Mutating an antibody against a NIL domain-containing protein

The target is a NIL domain-containing protein from Planctomycetota: MSQGKRFFSMTFSQQLVNEPILHSISSKFGVEFNIVSANVSDSFGNLSLSLAGEDDKLQAALTYLRERGVDIEELPQPVNV

The starting antibody Fv, with its heavy chain (HC) and light chain (LC) each numbered sequentially: VH: QVQLLESGAVLARPGTSVKISCKASGFDITDHELHWVKQRPGQGLEWIGGNFVEYNVKMYDPKFQGRVTITADTSTSTVFMELSSLRSEDTAVYYCARVDGGPLAYWGQGTLVTVSS VL: DIQMTQSPSSLSASVGDRVTITCKASQDIFNFLSWYQQKPEKAPKSLIYYASNLADGVPSRFSGSGSGTDYTLTISSLQPEDFATYYCLQDFYKSDTFGGGTKVEIK

Predicted structure:
Amino acid sequence: MSQGKRFFSMTFSQQLVNEPILHSISSKFGVEFNIVSANVSDSFGNLSLSLAGEDDKLQAALTYLRERGVDIEELPQPVNV
Amino acid sequence: QVQLLESGAVLARPGTSVKISCKASGFDITDHELHWVKQRPGQGLEWIGGNFVEYNVKMYDPKFQGRVTITADTSTSTVFMELSSLRSEDTAVYYCARVDGGPLAYWGQGTLVTVSS
Amino acid sequence: DIQMTQSPSSLSASVGDRVTITCKASQDIFNFLSWYQQKPEKAPKSLIYYASNLADGVPSRFSGSGSGTDYTLTISSLQPEDFATYYCLQDFYKSDTFGGGTKVEIK
């Protein structure tokens, strides 16, 4: 099933650092994620990542993350090869 | 103030259906998760399911899959749970609850459903 | 599906006692665990979220700890208003799961 990849910058607190919440959204919503880059400290984490999945499931996953304090910005889709 | 007001107690016959309402005030239901929780008399809490209202994304505990339907009407700020093919073990209080910051932070007062034979 | 085993199922304690309640998950829930207090004929009240964070308005005598599969709610000095039933909830996986509850009774 073809589902468009969308790209995000996500910033989360120390309690959410180490990306366990990304595995939760995979389990709950069936979305796939791939981390492009990470910048993690003792106080916060920032990830650049892609998400793929059915559009309604992807939107619900973003709602779930925002409710739990993840700051999310959608990024332009990269142009490649 | 965030409030969840559930519909009144129900007396139902086995094999019928019940639909419980949960009217929200003080927030926009399209921005939140709304969940349903069952509690039989003298028993523990049991998660039924949840709803991401804006996108109509629902999750159900497998024990209720096929008998429960969670819906919402955004124009009336109301979430519903319908339970079909009622049995005696469905006699319980049913709570609606809203997530805030992770946990189920706001709860309705509960709706008693009594299934008599 | 995830099983949540809560123990003990009940306990008797006196005002001022230190009370400890445990939840054990059948697999890692990555700190996606919350604790709730319920008094008779009342809706549950949130106490702890994400294993160790105190919910707003909850007294500091309540604390949560643990990781992986093993989680603990502690009441450092039990007060008269703390006699209630306590539940854990995991919300990491597709289905959420409550523990069976712990009734804290006056001794």

All structures and binding effects here come from computation, not from measurement.

Q: Is LC D91S+F92G something I'd regret ordering?

A: Probably; predicted binding gets worse. In CDR-L3, LC Ser91 keeps a backbone hydrogen bond to target Lys28 but loses the aspartate's salt bridge to Arg68. LC Gly92 gives up the ring that lay against target Pro20, His23 and Ser24, and the backbone hydrogen bond shifts from Ser24 to Ser27. Either mutation could be responsible. The starting design remains the running best.

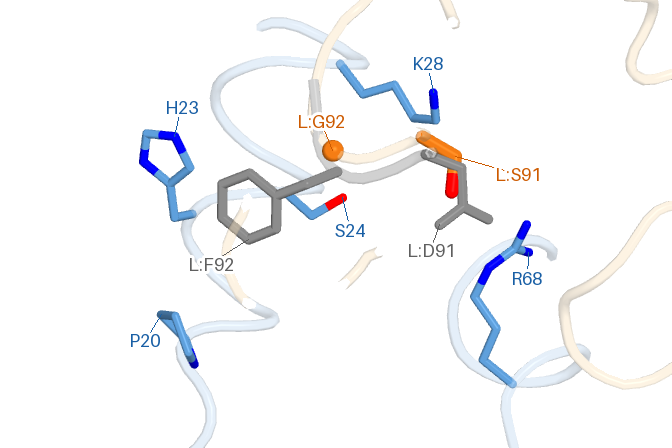
LC D91S+F92G beside target Pro20, His23, Ser24, Lys28 and Arg68, with old side chains gray, new ones orange and target residues blue. Each close-up shows one of several predicted models, with close polar atoms joined by dashes; only those that persist from model to model count as bonds in the text.

Q: What's HC G102W + LC F92Y likely to do to binding?

A: Likely enhance it, so the pair enters the running best. In CDR-H3, HC Gly102 hardly reaches the target, whereas tryptophan rests against its Leu16, Ile21 and Arg68. LC Tyr92 keeps the phenylalanine's contacts and adds a hydrogen bond to the backbone of target Pro20. Covering a nonpolar patch plausibly helps, even as LC Asp91 loses its salt bridge, but this step cannot divide the credit.

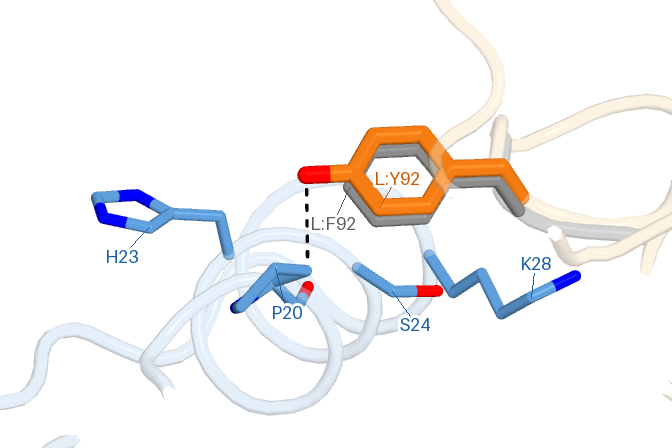
LC F92Y with target Pro20, His23, Ser24 and Lys28.

Q: What happens to binding if we go with HC H32Y+W102D?

A: It is predicted to weaken, and both are dropped. HC Asp102 forms a salt bridge with target Arg68 but abandons Leu16 and Ile21. HC residue 32, in CDR-H1, only grazes target Glu67 either way, so the likelier cost is the lost hydrophobic contact.

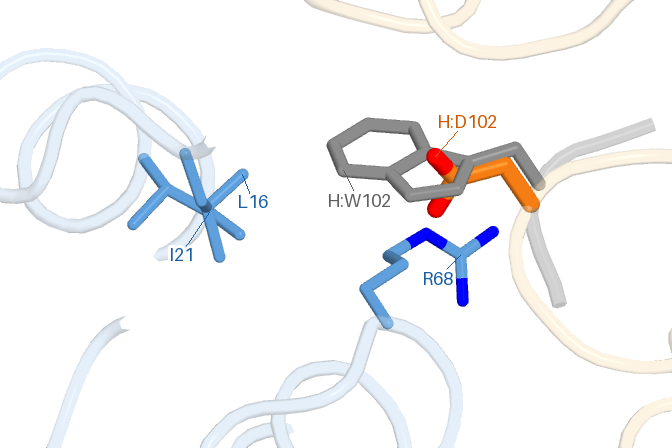
HC W102D with target Leu16, Ile21 and Arg68.

Q: Is the HC E33M variant worse at binding than the running best?

A: No, the predictions are comparable, and the running best stands. This CDR-H1 position trades a salt bridge with target Arg68 for a backbone hydrogen bond to Glu67. Meanwhile HC His32 gains a hydrogen bond to that glutamate and HC Gly101 loses one. The exchanges may simply cancel.

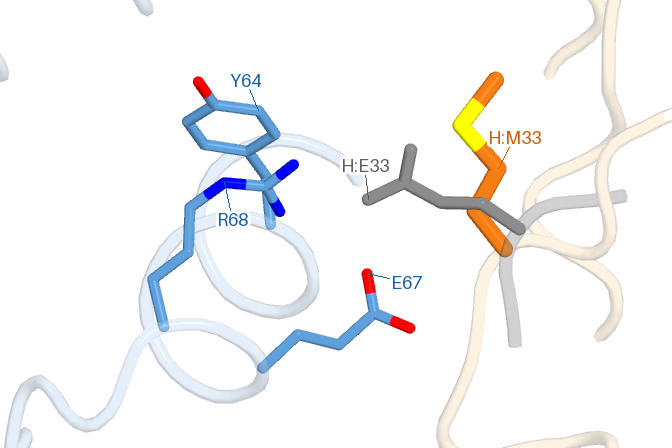
HC E33M with target Tyr64, Glu67 and Arg68.

Q: Does HC F52I + LC Y92E make this a better binder?

A: No, it is predicted to be no different, so neither is kept. In CDR-H2, HC Ile52 still meets target Phe29 and Ala60 but touches Thr63 in place of Tyr64. LC Glu92 loses the ring's contacts, retaining only the backbone hydrogen bond to target Ser24. A gain at one site could be masking a loss at the other.

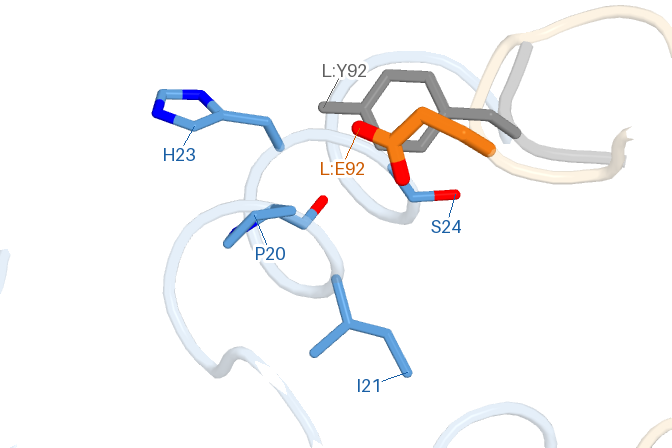
LC Y92E with target Pro20, Ile21, His23 and Ser24.

Q: With HC D31N + LC Y92W, would the binder hold the target more firmly?

A: No, less firmly in the model, and the pair is discarded. HC residue 31, in CDR-H1, stays at the fringe near target Glu67. LC Trp92 covers the same target residues as tyrosine but lacks its hydrogen bond to Pro20. Small contacts come and go elsewhere, leaving no clear cause.

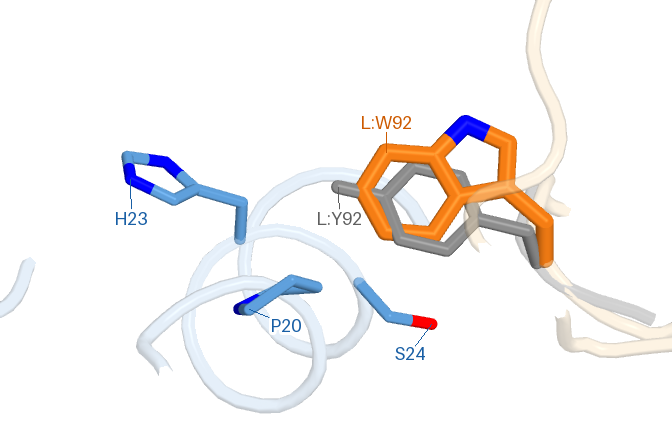
LC Y92W with target Pro20, His23 and Ser24.

Q: Would I regret ordering HC F52V?

A: No, it improves predicted binding and joins the running best. HC Val52 keeps target Phe29 and Ala60 and swaps Tyr64 for Thr63, while HC Glu33 picks up the Tyr64 contact. A compact side chain may fit this helical surface better than a ring. Isoleucine reached the same residues without a gain, but it came paired with LC Y92E.

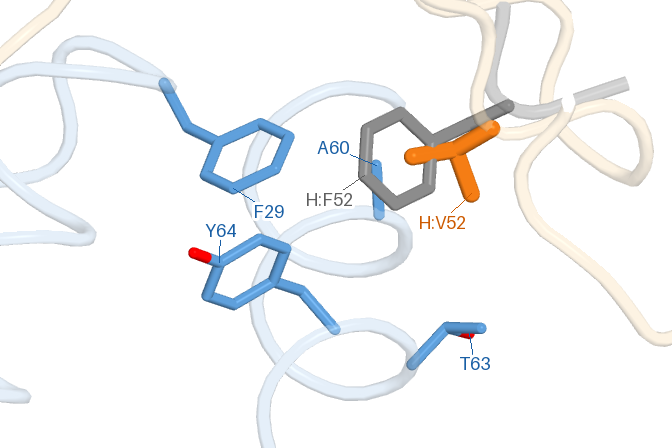
HC F52V with target Phe29, Ala60, Thr63 and Tyr64.

Q: What's HC D100E likely to do to binding?

A: Likely nothing, so it is not adopted. HC Asp100 in CDR-H3 sits close to another negative charge, target Glu67. Glutamate eases that close approach but adds no real contact, which suggests the repulsion costs little.

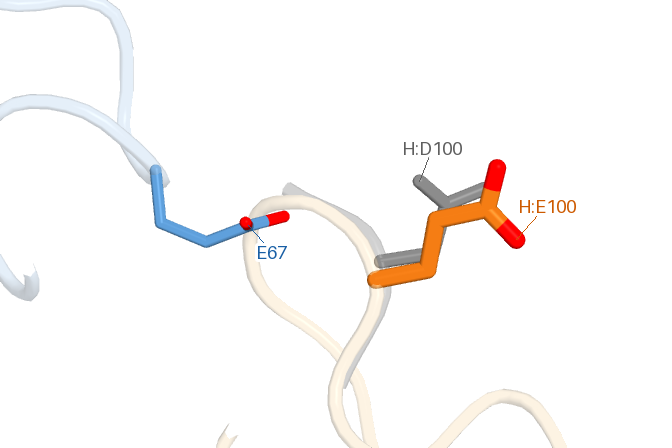
HC D100E with target Glu67.

Q: What happens to binding with HC Y55T + LC F30G?

A: Modelled binding gets weaker, and the running best is unchanged. HC Thr55 in CDR-H2 still touches target Gln59 and Ala60, while LC Gly30 in CDR-L1 nearly loses the contact that phenylalanine made with target Pro20. Removing two rings probably leaves less surface buried, though either could dominate.

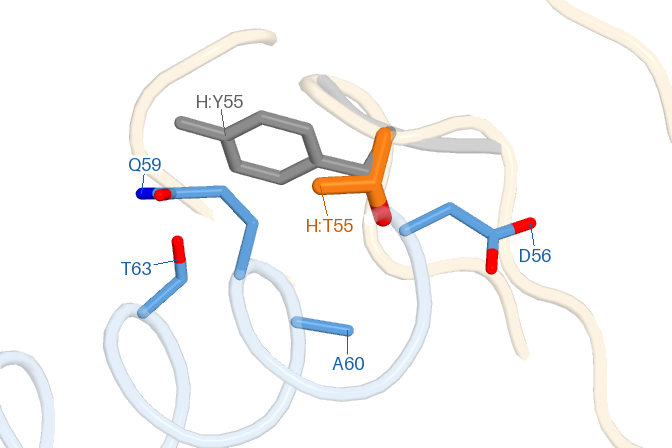
HC Y55T with target Asp56, Gln59, Ala60 and Thr63.

Q: Is the HC G101D variant worse at binding than the running best?

A: Yes, it is predicted to be worse, so glycine stays. This CDR-H3 position loses its backbone hydrogen bond to target Glu67 and brings an acid near it, and HC Glu33 now lies close to it too. Charge repulsion or the loss of glycine's flexibility could explain the result.

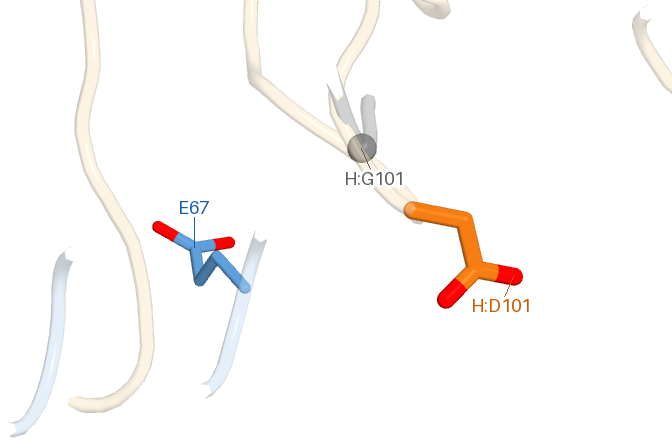
HC G101D with target Glu67.

Q: Does HC E33M + LC D91Q make this a better binder?

A: Yes, by prediction it does, and both are carried forward. HC Met33 exchanges contacts with target Tyr64 and Arg68 for a backbone hydrogen bond to Glu67, against which HC His32 now packs and hydrogen bonds. LC Gln91 loses the backbone hydrogen bond to target Lys28 and only brushes the surface. Shedding two acids might suit the region around target Glu67, but HC E33M alone was neutral in an earlier design, and the contacts do not settle the matter.

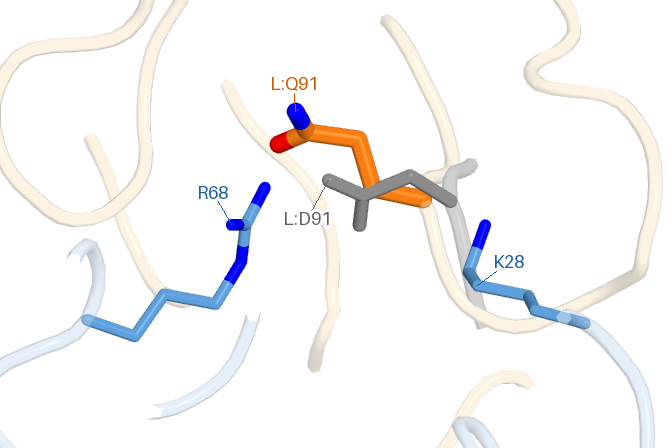
LC D91Q with target Lys28 and Arg68.

Q: Would LC Y50I+Y93D give a firmer hold on the target?

A: No, the computed hold is about as firm as before, and neither is retained. In CDR-L2, LC Ile50 largely gives up the tyrosine's contact with target Gln15. In CDR-L3, LC Asp93 preserves the hydrogen bond to target Lys28, presumably because it runs through the backbone.

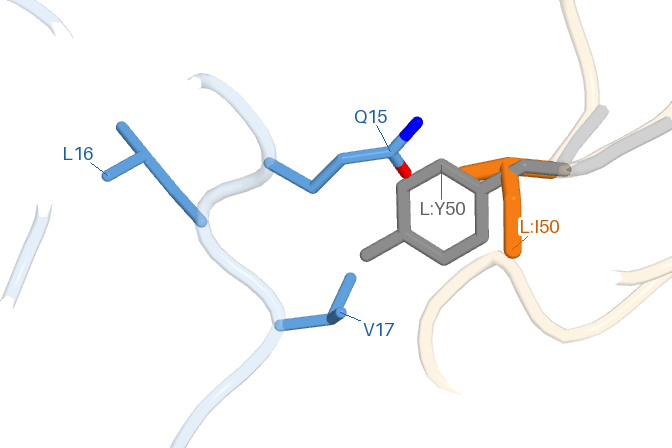
LC Y50I with target Gln15, Leu16 and Val17.

Q: Is HC V99L+G101A an order I'd regret?

A: Probably; expected binding gets worse, so the pair is set aside. In CDR-H3, HC Leu99 loses valine's contact with target Glu67, HC Ala101 makes no consistent contact, and HC Trp102 slips off target Ile21. The extra bulk may be reshaping the loop.

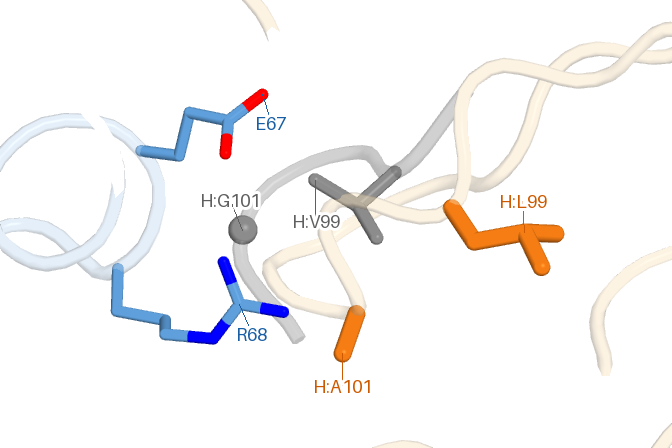
HC V99L+G101A with target Glu67 and Arg68.

Q: What's LC Y92F likely to do to binding?

A: Likely nothing, and tyrosine stays. Both rings lie against target Pro20 and Ser24, with phenylalanine also reaching His23. The hydroxyl seems dispensable here, which hints that HC Trp102 supplied most of the gain in the second step.

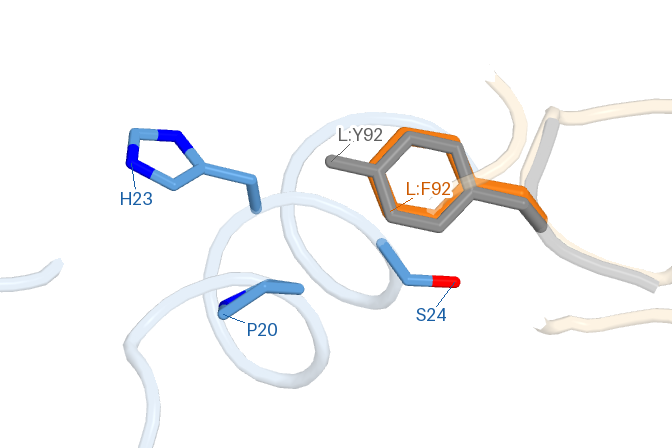
LC Y92F with target Pro20, His23 and Ser24.

Q: What happens if we go with HC Y55W + LC Y93F?

A: Nothing really; predicted binding is roughly unchanged, and the running best stands. HC Trp55 keeps target Gln59 and trades Asp56 for Ala60. LC Phe93 leans on target Ser27, while neighboring LC Lys94 takes over the backbone hydrogen bond to target Lys28. These look like even exchanges.

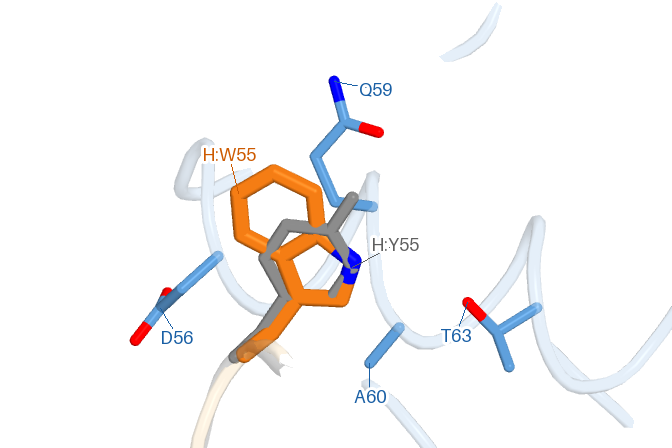
HC Y55W with target Asp56, Gln59, Ala60 and Thr63.

Q: Is the HC Y55F + LC Q91D variant worse than the running best?

A: No, their modelled binding is comparable, so nothing changes. HC Phe55 holds target Gln59 but lets go of Asp56, and LC Asp91 recovers the backbone hydrogen bond to target Lys28. Unless the two offset each other, neither the hydroxyl nor the glutamine is essential.

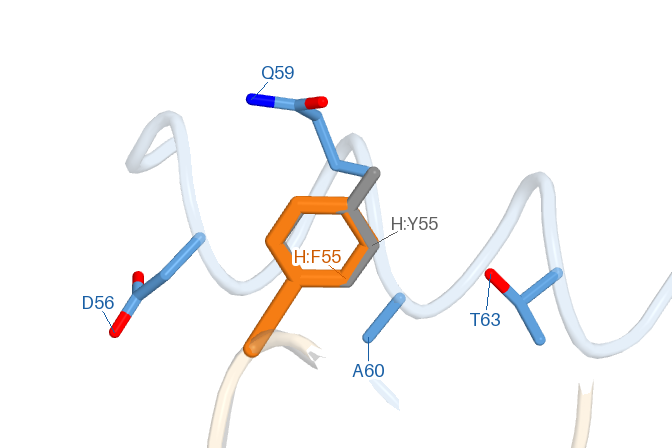
HC Y55F with target Asp56, Gln59, Ala60 and Thr63.

Q: Does HC Y55I make this a better binder?

A: No, a worse one by prediction, so tyrosine remains. HC Ile55 keeps target Asp56 and Gln59 and even adds Ala60, but HC Val52 and Val57 both lose touch with target Phe29. A ring here may help position the rest of CDR-H2, which fits the results with threonine, tryptophan and phenylalanine.

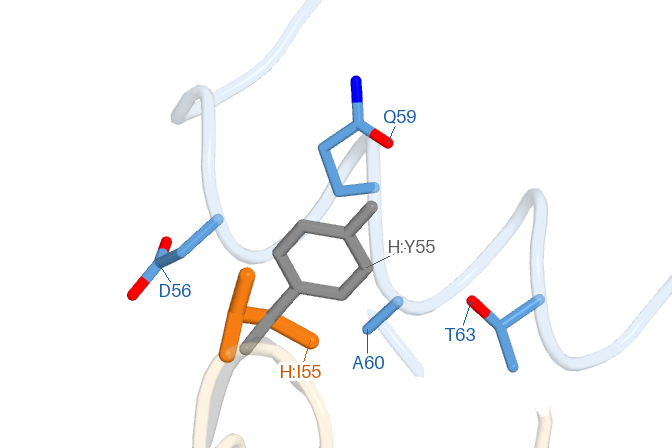
HC Y55I with target Asp56, Gln59, Ala60 and Thr63.

Q: With LC Y93W, would the binder hold on more firmly?

A: No, it is expected to hold about as firmly, and the mutation is left out. Like phenylalanine, LC Trp93 rests on target Ser27 and loses the backbone hydrogen bond to Lys28. LC Lys94 forms backbone hydrogen bonds to both, which may compensate.

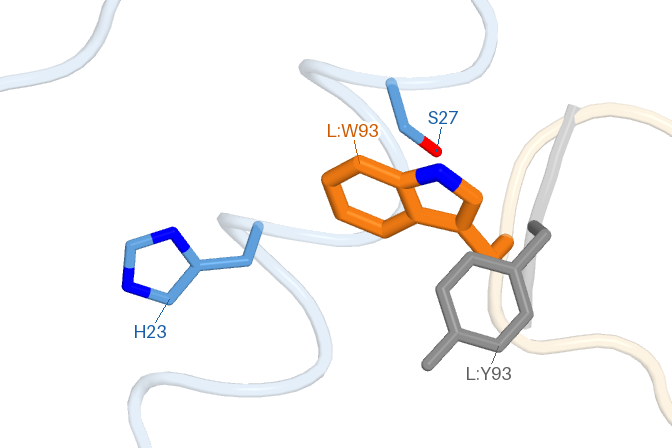
LC Y93W with target His23 and Ser27.

The best design overall carries HC E33M+F52V+G102W and LC D91Q+F92Y. Its interface is modelled with confidence, and it is predicted to bind far better than the start.

Its sequence: VH: QVQLLESGAVLARPGTSVKISCKASGFDITDHMLHWVKQRPGQGLEWIGGNVVEYNVKMYDPKFQGRVTITADTSTSTVFMELSSLRSEDTAVYYCARVDGWPLAYWGQGTLVTVSS VL: DIQMTQSPSSLSASVGDRVTITCKASQDIFNFLSWYQQKPEKAPKSLIYYASNLADGVPSRFSGSGSGTDYTLTISSLQPEDFATYYCLQQYYKSDTFGGGTKVEIK

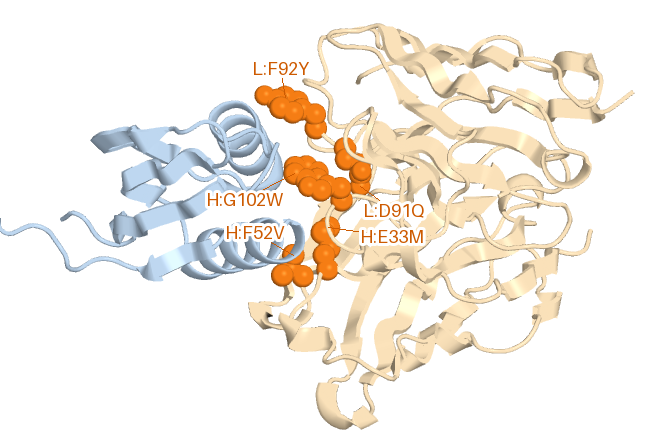
The whole final complex, with the target pale blue, the binder pale orange and side chains that differ from the start as orange spheres.

The predictions favor nonpolar side chains sized to each patch of this target: tryptophan at HC 102 over target Leu16, Ile21 and Arg68, and a compact valine at HC 52, which surrounds target Phe29 together with HC Val57 and Met59. They favor an aromatic ring at HC 55 beside target Gln59, and accept tyrosine or phenylalanine at LC 92, which joins LC Phe30 and Phe32 around target Pro20. Among polar contacts, HC His32 and Met33 hydrogen bond to target Glu67, and LC Asp96 pairs with target Lys28. HC Met33 showed a benefit only when introduced with LC Gln91, while LC 93 tolerates aromatic or acidic side chains.

The predictions argue against aspartate at HC 101 and isoleucine at HC 55. With less certainty, since these mutations came in pairs, they also discourage adding bulk at HC 99 and 101, trading HC Trp102 for a salt bridge, enlarging LC 92 to tryptophan, and cutting the rings at LC 30 or 92 back to glycine.